# A minibinder against a Bacillota cobalt transporter

The target was a cobalt transporter from Bacillota, or possibly one domain of it.

Target sequence: MHDDHTHIHEHEHTHDHCSCGEKQAQSSDENLALLNYMLEHNRHHGEDLHELYHSLESAGKAGEAKLVAEAIHYYDHGNEKLAEALKLLGGK

Starting minibinder: MRRRRRKRSSSSRSEVEELIEEVYDDWDKMWKPLLKVLAKLSDDDDDDDDDAGSRSGIKRLLERIVAAFLAEWRRIVELFRRLFRRR

Co-folded model of the target and the binder:
Amino acid sequence: MHDDHTHIHEHEHTHDHCSCGEKQAQSSDENLALLNYMLEHNRHHGEDLHELYHSLESAGKAGEAKLVAEAIHYYDHGNEKLAEALKLLGGK
Amino acid sequence: MRRRRRKRSSSSRSEVEELIEEVYDDWDKMWKPLLKVLAKLSDDDDDDDDDAGSRSGIKRLLERIVAAFLAEWRRIVELFRRLFRRR
């Protein structure tokens, strides 16, 4: 009788139905969760752009580094707009 | 687009569409400088004799960033379109 029921007990009754999105958001929730994951993953690419910028500076390519800095600015701005759109769709 | 009708009450859907168009604009403005850098690094073949390892690493990093952006951007847009199509 020593069963380690790993406890799927985390099901808290589906969150008390406090959100209108919960009733039919099962596919919407999956899409929203995937969007949130991809937006977070997309932000990690910003670190690669910063690494590129520093590599160009170290190589003495200041003109190219300035172009990358411009790209970083627009990339960050676009990511903020994506996060805002996700909020309007009911995400976090 | 050329169909600019005033929306009656689905304004949050319209707001999301406007935000996505702004994202397209930002990404287009991001791509132009990056393509210029890629072109400059690709035209410098005479630098291959000096420190090909260092220059190759920077160019390879940029190519990886461009490929990742294209792959993820396509998926993100597809997901947004799925959310709109549900209605």

All structures and binding effects described here came from computation, and none was measured.

## Contacts around target Met38 and His45

The first mutant was I20F+E22K+I76E. Binder Ile20 had grazed target Leu82 and Ala85, Glu22 had formed a salt bridge with target Lys81, and Ile76 had packed against target Met38. Predicted binding stayed about the same, so the starting design remained the reference. Phe20 packed on target Leu82 and Glu76 hydrogen-bonded to target Asn42, perhaps offsetting the lost salt bridge.

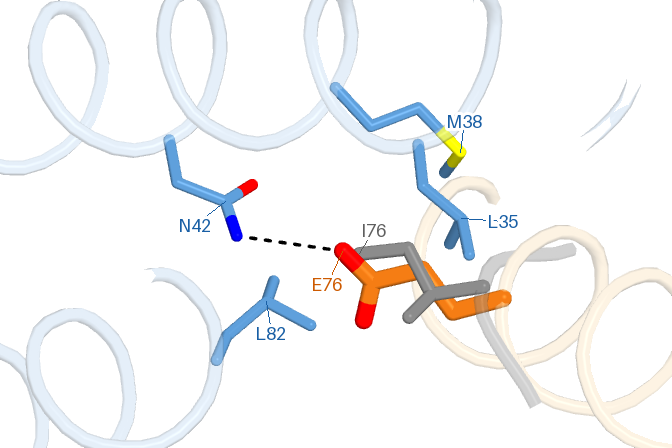
I76E beside target Leu35, Met38 and Asn42, with the old side chain gray, the new one orange and the target's residues blue. Dashes in these pictures mark polar contacts in a single prediction; the text follows the consensus of the predictions, so the two can differ.

F69M replaced a ring in the binder's second helix that lay against target His45, Leu49 and Tyr75. This variant was predicted to bind better and became the reference. Methionine kept all three partners, suggesting that a flexible hydrophobic chain fitted this site more comfortably than a rigid ring.

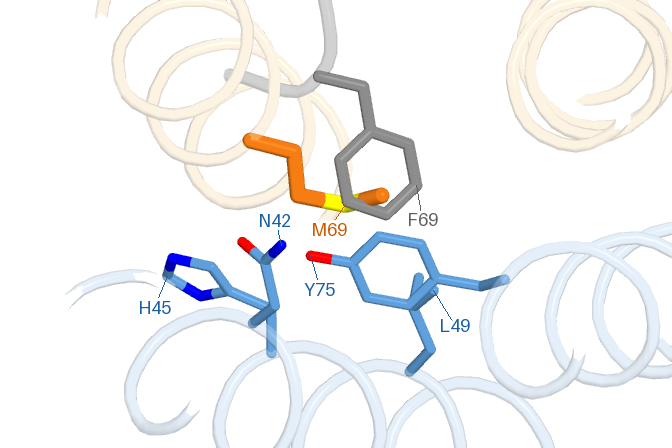
F69M among target His45, Leu49 and Tyr75.

## The first binder helix and its neighbours

L19E+V23D+V37Y altered the binder's first helix, where Leu19 had touched target Glu84 and Ala85, Val23 target Lys81 and Leu82, and Val37 target Glu64, Leu67 and Val68. With these in place, predicted engagement was far worse, and no reliable binding arrangement emerged. Burying two carboxylates or crowding in a tyrosine could each have been responsible.

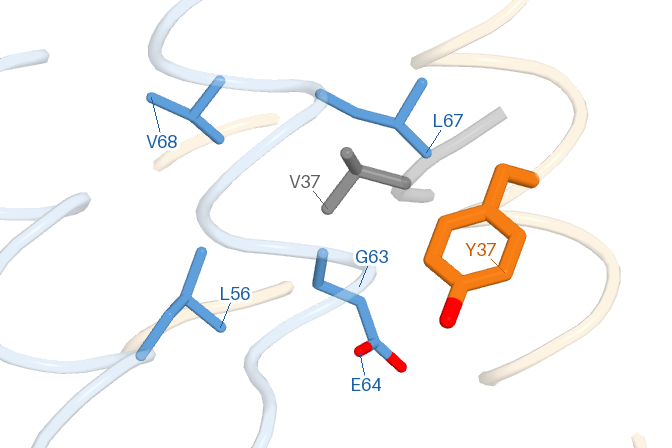
V37Y, laid onto the earlier design's pose, near target Glu64, Leu67 and Val68.

In D26A+W27F+M69P, binder Asp26 had hydrogen-bonded to target His77 and the Gly78 backbone, Trp27 had touched target Asn42 and Tyr75, and Met69 had occupied the site just described. The modelled complex weakened. Phe27 lay on target Tyr75 and Gly78, but Ala26 could not form the side-chain hydrogen bonds, and Pro69 retained only target His45. Proline may also have distorted the helix.

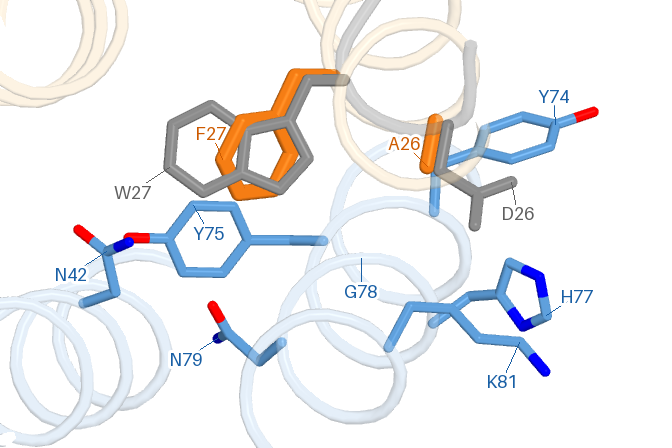
W27F and D26A near target Tyr75, His77 and Gly78.

K29N+E72R+F80V changed binder Lys29, which rested on target Tyr74; Glu72, hydrogen-bonded to target His41 and His45; and Phe80, packed against target Leu35, Leu82 and Leu86. The variant was predicted to bind worse. Asn29 kept its contact, but Arg72 lost both hydrogen bonds and the smaller Val80 reached only Leu35. Either loss could explain the decline.

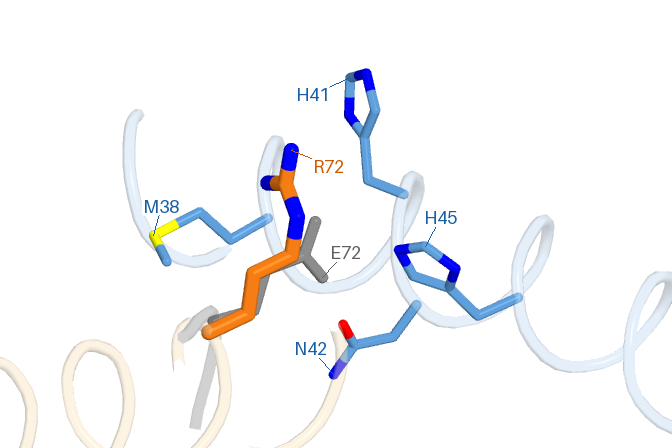
E72R beside target Met38, His41 and His45.

K29L+V37F+L61Y revisited binder Lys29, on target Tyr74, and Val37, beside target Leu67 and Val68, and also replaced Leu61, on target Leu52. Predicted engagement was poorer than the reference's. Phe37 additionally reached target Leu56, but Tyr61 left Leu52, and binder Ile58 lost target Ser55 and Leu56. The larger rings may have pushed this end of the binder aside.

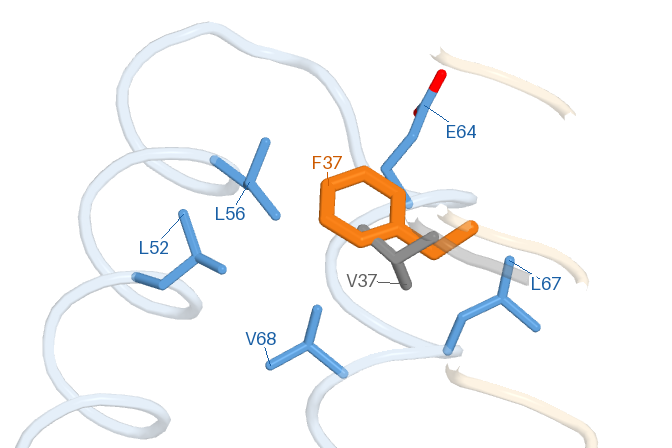
V37F among target Leu56, Glu64, Leu67 and Val68.

V23T added a hydroxyl where binder valine had packed on target Lys81 and Leu82. The modelled complex held as before, and valine was retained. Threonine hydrogen-bonded to the target backbone at Gly78 and Leu82, apparently compensating for its greater polarity.

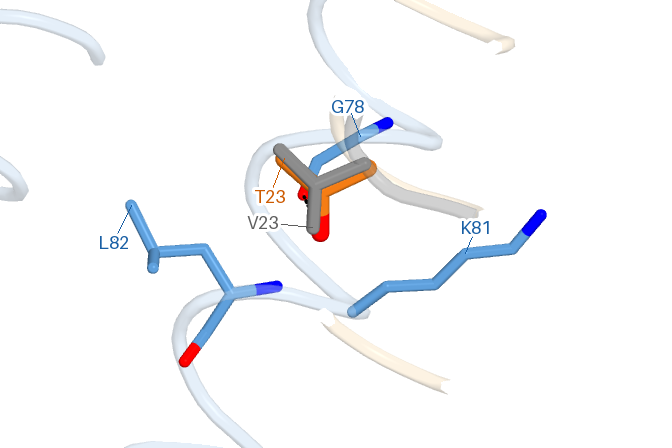
V23T beside target Gly78, Lys81 and Leu82.

## Packing near target Leu49 and Tyr75

I65L exchanged isomers at a binder position facing target Asp48 and Leu49. The variant was predicted to bind about as well and was not adopted. Leucine kept both contacts and added target His45, so the exact branching seemed unimportant.

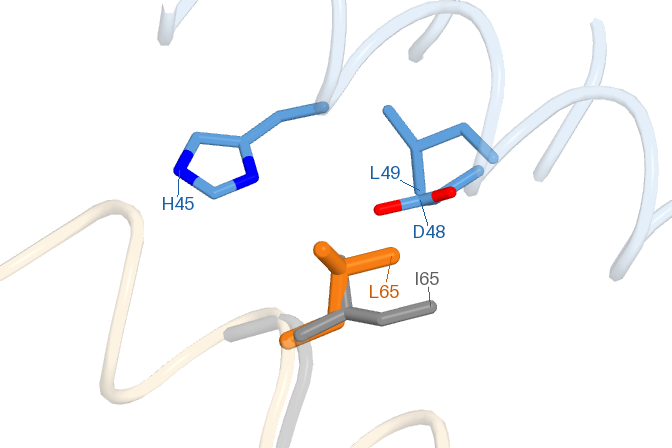
I65L against target His45, Asp48 and Leu49.

W27F+D44A+R55T replaced binder Trp27, on target Asn42 and Tyr75; Asp44, which paired with target Lys61 but lay near target Glu64; and Arg55, also close to Lys61. With these in place, predicted engagement improved, and the mutant became the reference. Phe27 packed on target Tyr75 and Gly78, while Ala44 and Thr55 removed two like-charge encounters at the cost of a salt bridge. Reduced repulsion was a plausible cause, although no substitution was tested alone.

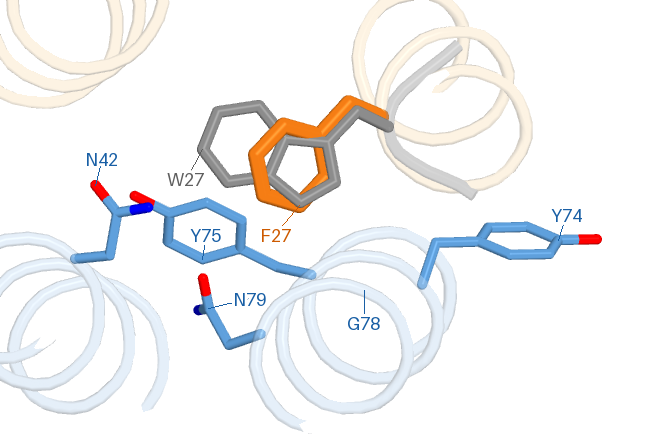
W27F near target Asn42, Tyr75 and Gly78.

In V16K+F27L+L61M, binder Val16 had touched target Leu88 and Leu89, Phe27 target Tyr75 and Gly78, and Leu61 target Leu52. The modelled complex weakened sharply. Of these partners only Gly78 was lost, which hardly explained so large a drop. Placing the charge of Lys16 against two target leucines was one possible cause.

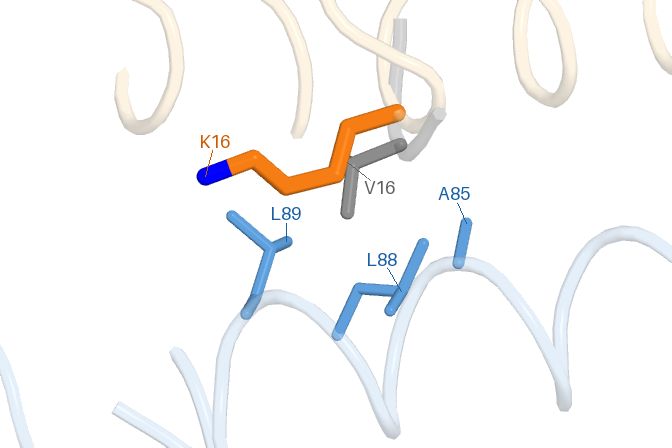
V16K beside target Ala85, Leu88 and Leu89.

F27N+K40R+L41I again removed the binder's ring from target Tyr75 and Gly78, and replaced Lys40, on target Glu64 and Leu67, and Leu41, on target Lys61. The variant was predicted to bind about as well, leaving the reference unchanged. Asn27 made no lasting contact and Ile41 only brushed target Leu56, but Arg40 formed a salt bridge with Glu64. An aromatic residue at position 27 therefore appeared dispensable, at least in this combination.

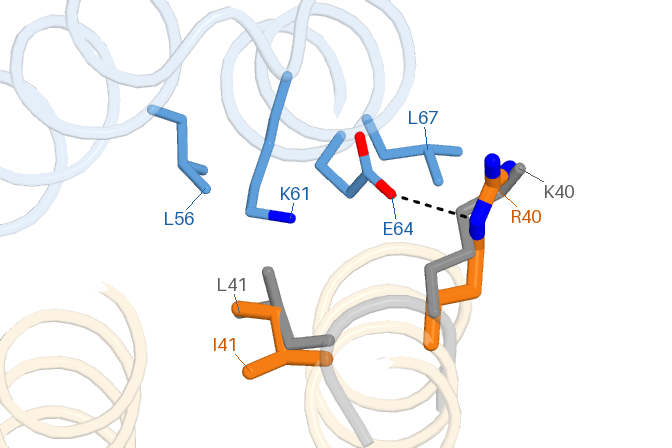
K40R and L41I near target Leu56, Lys61, Glu64 and Leu67.

## Polar contacts near target His41 and Glu70

K40R+E72R+L83Q changed binder Lys40, on target Glu64 and Leu67; Glu72, hydrogen-bonded to target His41; and Leu83, against target Ser28, Asn31 and Leu35. Predicted engagement fell below that of the reference. Arg40 formed no salt bridge this time, Arg72 bonded to target His45 instead of His41, and Gln83 bonded to Ser28 but left Leu35. Both mutants containing E72R had now fared worse, hinting that these histidines preferred an acidic partner.

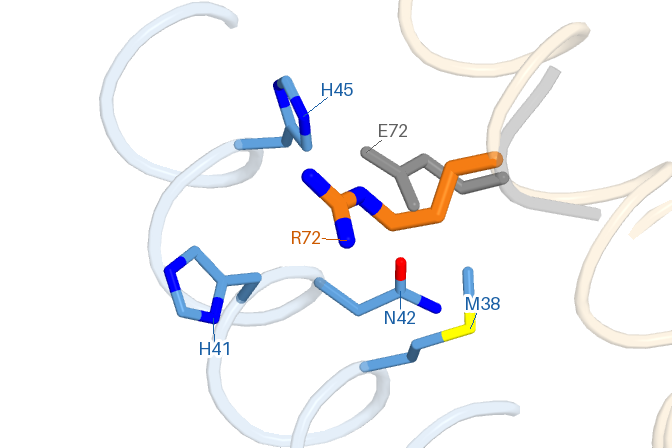
E72R near target His41, Asn42 and His45.

In D26S+P33R+R82E, binder Asp26 had hydrogen-bonded to target His77 and Gly78, Pro33 had touched target Leu67 and Glu70, and Arg82 had rested on target Asn31. The modelled complex was about as stable as before, and the reference stood. Arg33 formed a salt bridge with Glu70, and Glu82 hydrogen-bonded to Asn31. These gains may have balanced the bonds that Ser26 failed to make.

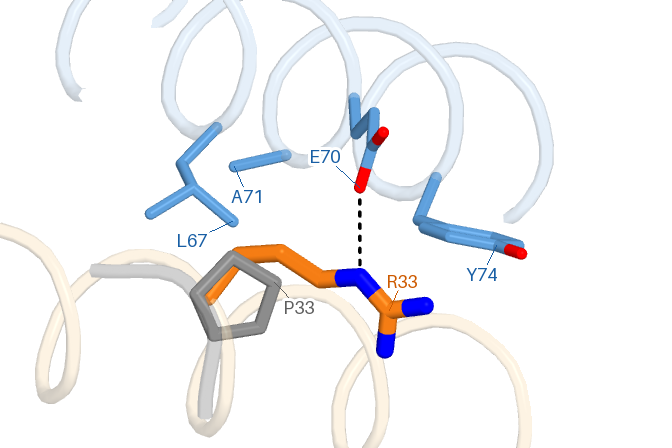
P33R along target Leu67, Glu70, Ala71 and Tyr74.

P33R+L61R+E72D replaced the same binder proline together with Leu61, on target Leu52, and Glu72, bonded to target His41. The variant was predicted to bind better and became the reference. Arg33 again paired with target Glu70 and reached Ala71 and Tyr74, Arg61 kept Leu52, and the shorter Asp72 hydrogen-bonded to both target His41 and His45. The added polar bonds probably helped, though their individual shares were unresolved.

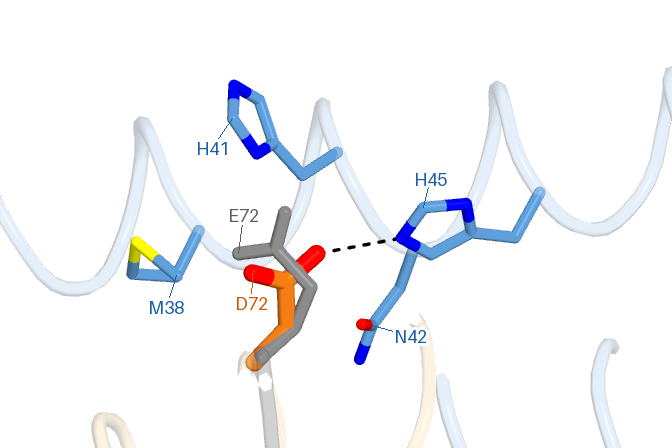
E72D beside target Met38, His41 and His45.

## The surface near target Leu52 and the binder loops

L19M+I58L+L62Q altered binder Leu19, on target Lys81, Glu84 and Ala85; Ile58, on target Leu52, Ser55 and Leu56; and Leu62, also on Leu52. Predicted engagement matched the reference, which was kept. Met19 shifted toward target Leu88 and Leu58 toward target Lys61, while Gln62 still touched Leu52, so contacts seemed to be redistributed without net gain.

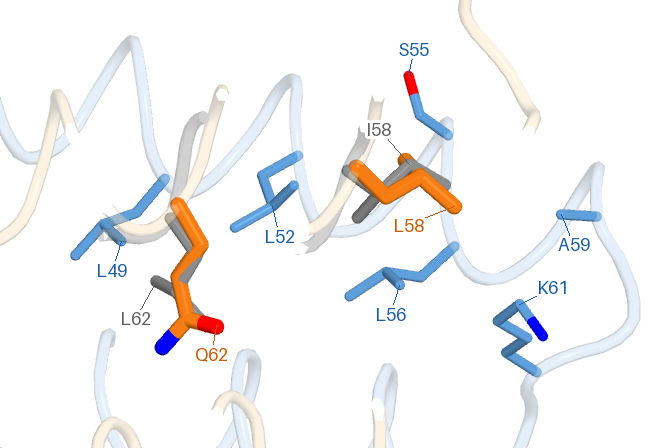
I58L and L62Q near target Leu52, Ser55, Leu56 and Lys61.

S54R lengthened a binder loop residue that had no persistent target contact. The modelled complex was essentially as stable as before, and serine was retained. Arginine hydrogen-bonded to the backbone of target Ser58 and touched Ala59, contacts perhaps too exposed and mobile to matter.

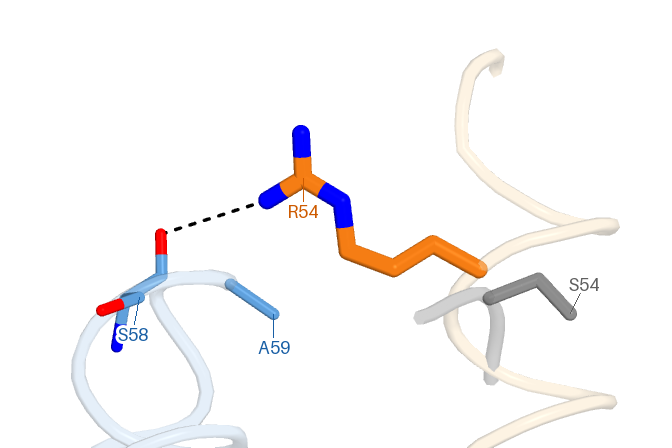
S54R beside target Ser58 and Ala59.

In L62E+I65K+L79Y, binder Leu62 had packed on target Leu52, Ile65 on target Asp48 and Leu49, and Leu79 on target Asn31, Leu34 and Leu35. The variant was predicted to bind far worse. Glu62 placed a charge against Leu52, Lys65 paired with target Glu51 but left Leu49, and Tyr79 kept only Leu34. The salt bridge apparently could not replace the lost hydrophobic packing.

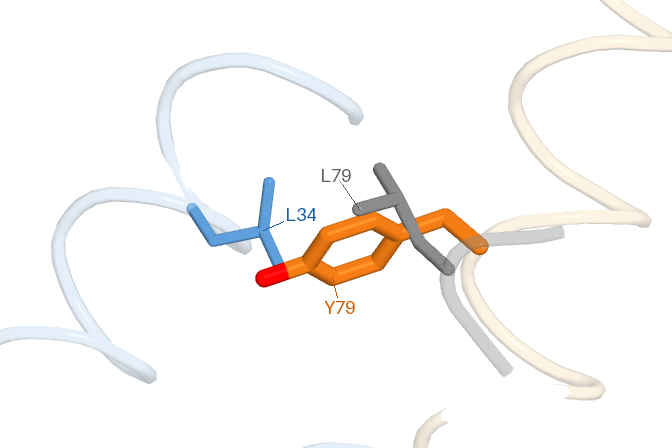
L79Y beside target Leu34, with the old binder laid onto the new pose.

M1P changed the binder's first residue, which had no steady contact with the target. Predicted engagement equalled the reference's, and the substitution was dropped. Proline likewise made no lasting contact, consistent with a terminus outside the interface.

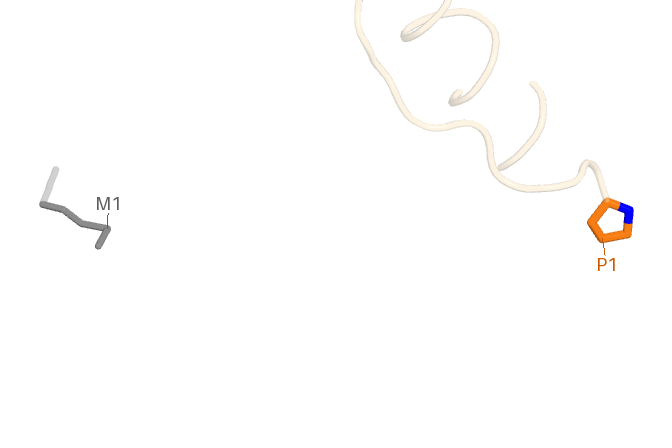
M1P, with the old binder laid onto the new pose and no target residue close enough to be drawn.

E22V+I58E+R61K replaced binder Glu22, salt-bridged to target Lys81; Ile58, on target Leu52, Ser55 and Leu56; and Arg61, on Leu52. The modelled complex held about as well, so the reference stood. Val22 gave up the salt bridge, but Lys61 of the binder formed one with target Glu51, and Glu58 hydrogen-bonded to Ser55, plausibly an even exchange.

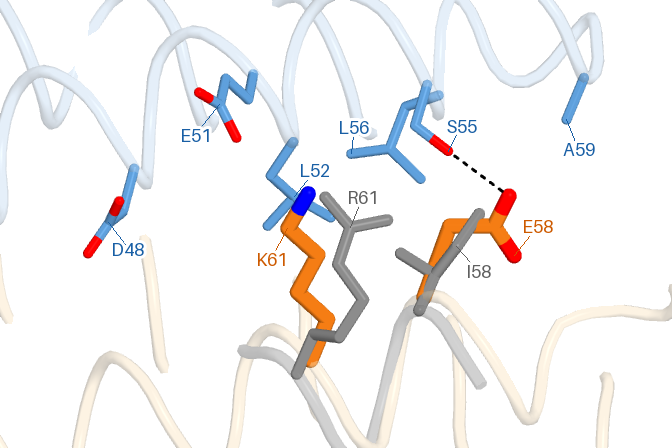
I58E and R61K near target Glu51, Leu52, Ser55 and Leu56.

## The interface as a whole

The best design carried W27F+P33R+D44A+R55T+L61R+F69M+E72D. It was predicted to bind far better than the starting design, with a confidently modelled interface.

Final sequence: MRRRRRKRSSSSRSEVEELIEEVYDDFDKMWKRLLKVLAKLSDADDDDDDDAGSTSGIKRRLERIVAAMLADWRRIVELFRRLFRRR

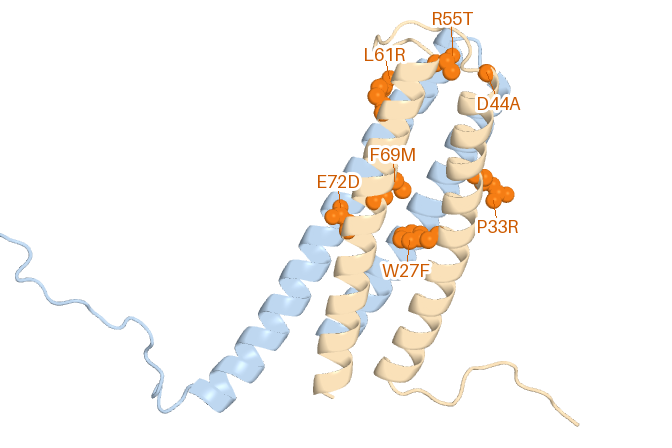
The final complex, with the target pale blue, the binder pale orange and side chains that differ from the start as orange spheres.

The predictions favored two binder helices laying hydrophobic side chains along the target's helices. Methionine at binder position 69, against target His45, Leu49 and Tyr75, was the only improvement isolated to one substitution. Designs that fared well also kept aliphatic residues at binder positions 16, 19, 37, 65 and 79 and phenylalanine at 80, facing the target's leucine-rich surface. Binder position 23 accepted valine or threonine.

Around this packing, the predictions favored complementary polar groups on the binder: aspartate at 72 for target His41 and His45, arginine at 33 for target Glu70, and arginine or lysine at 61 near target Glu51. Small neutral residues at binder positions 44 and 55 avoided like-charge encounters with target Glu64 and Lys61.

The combinations predicted to bind worse suggested what to avoid in the binder: charges at 16, 19, 23, 62 or 65, aromatic rings at 37, 61 or 79, proline at 69, arginine at 72 and a small side chain at 80. Each of these warnings remained an inference, because those substitutions were tested only alongside others.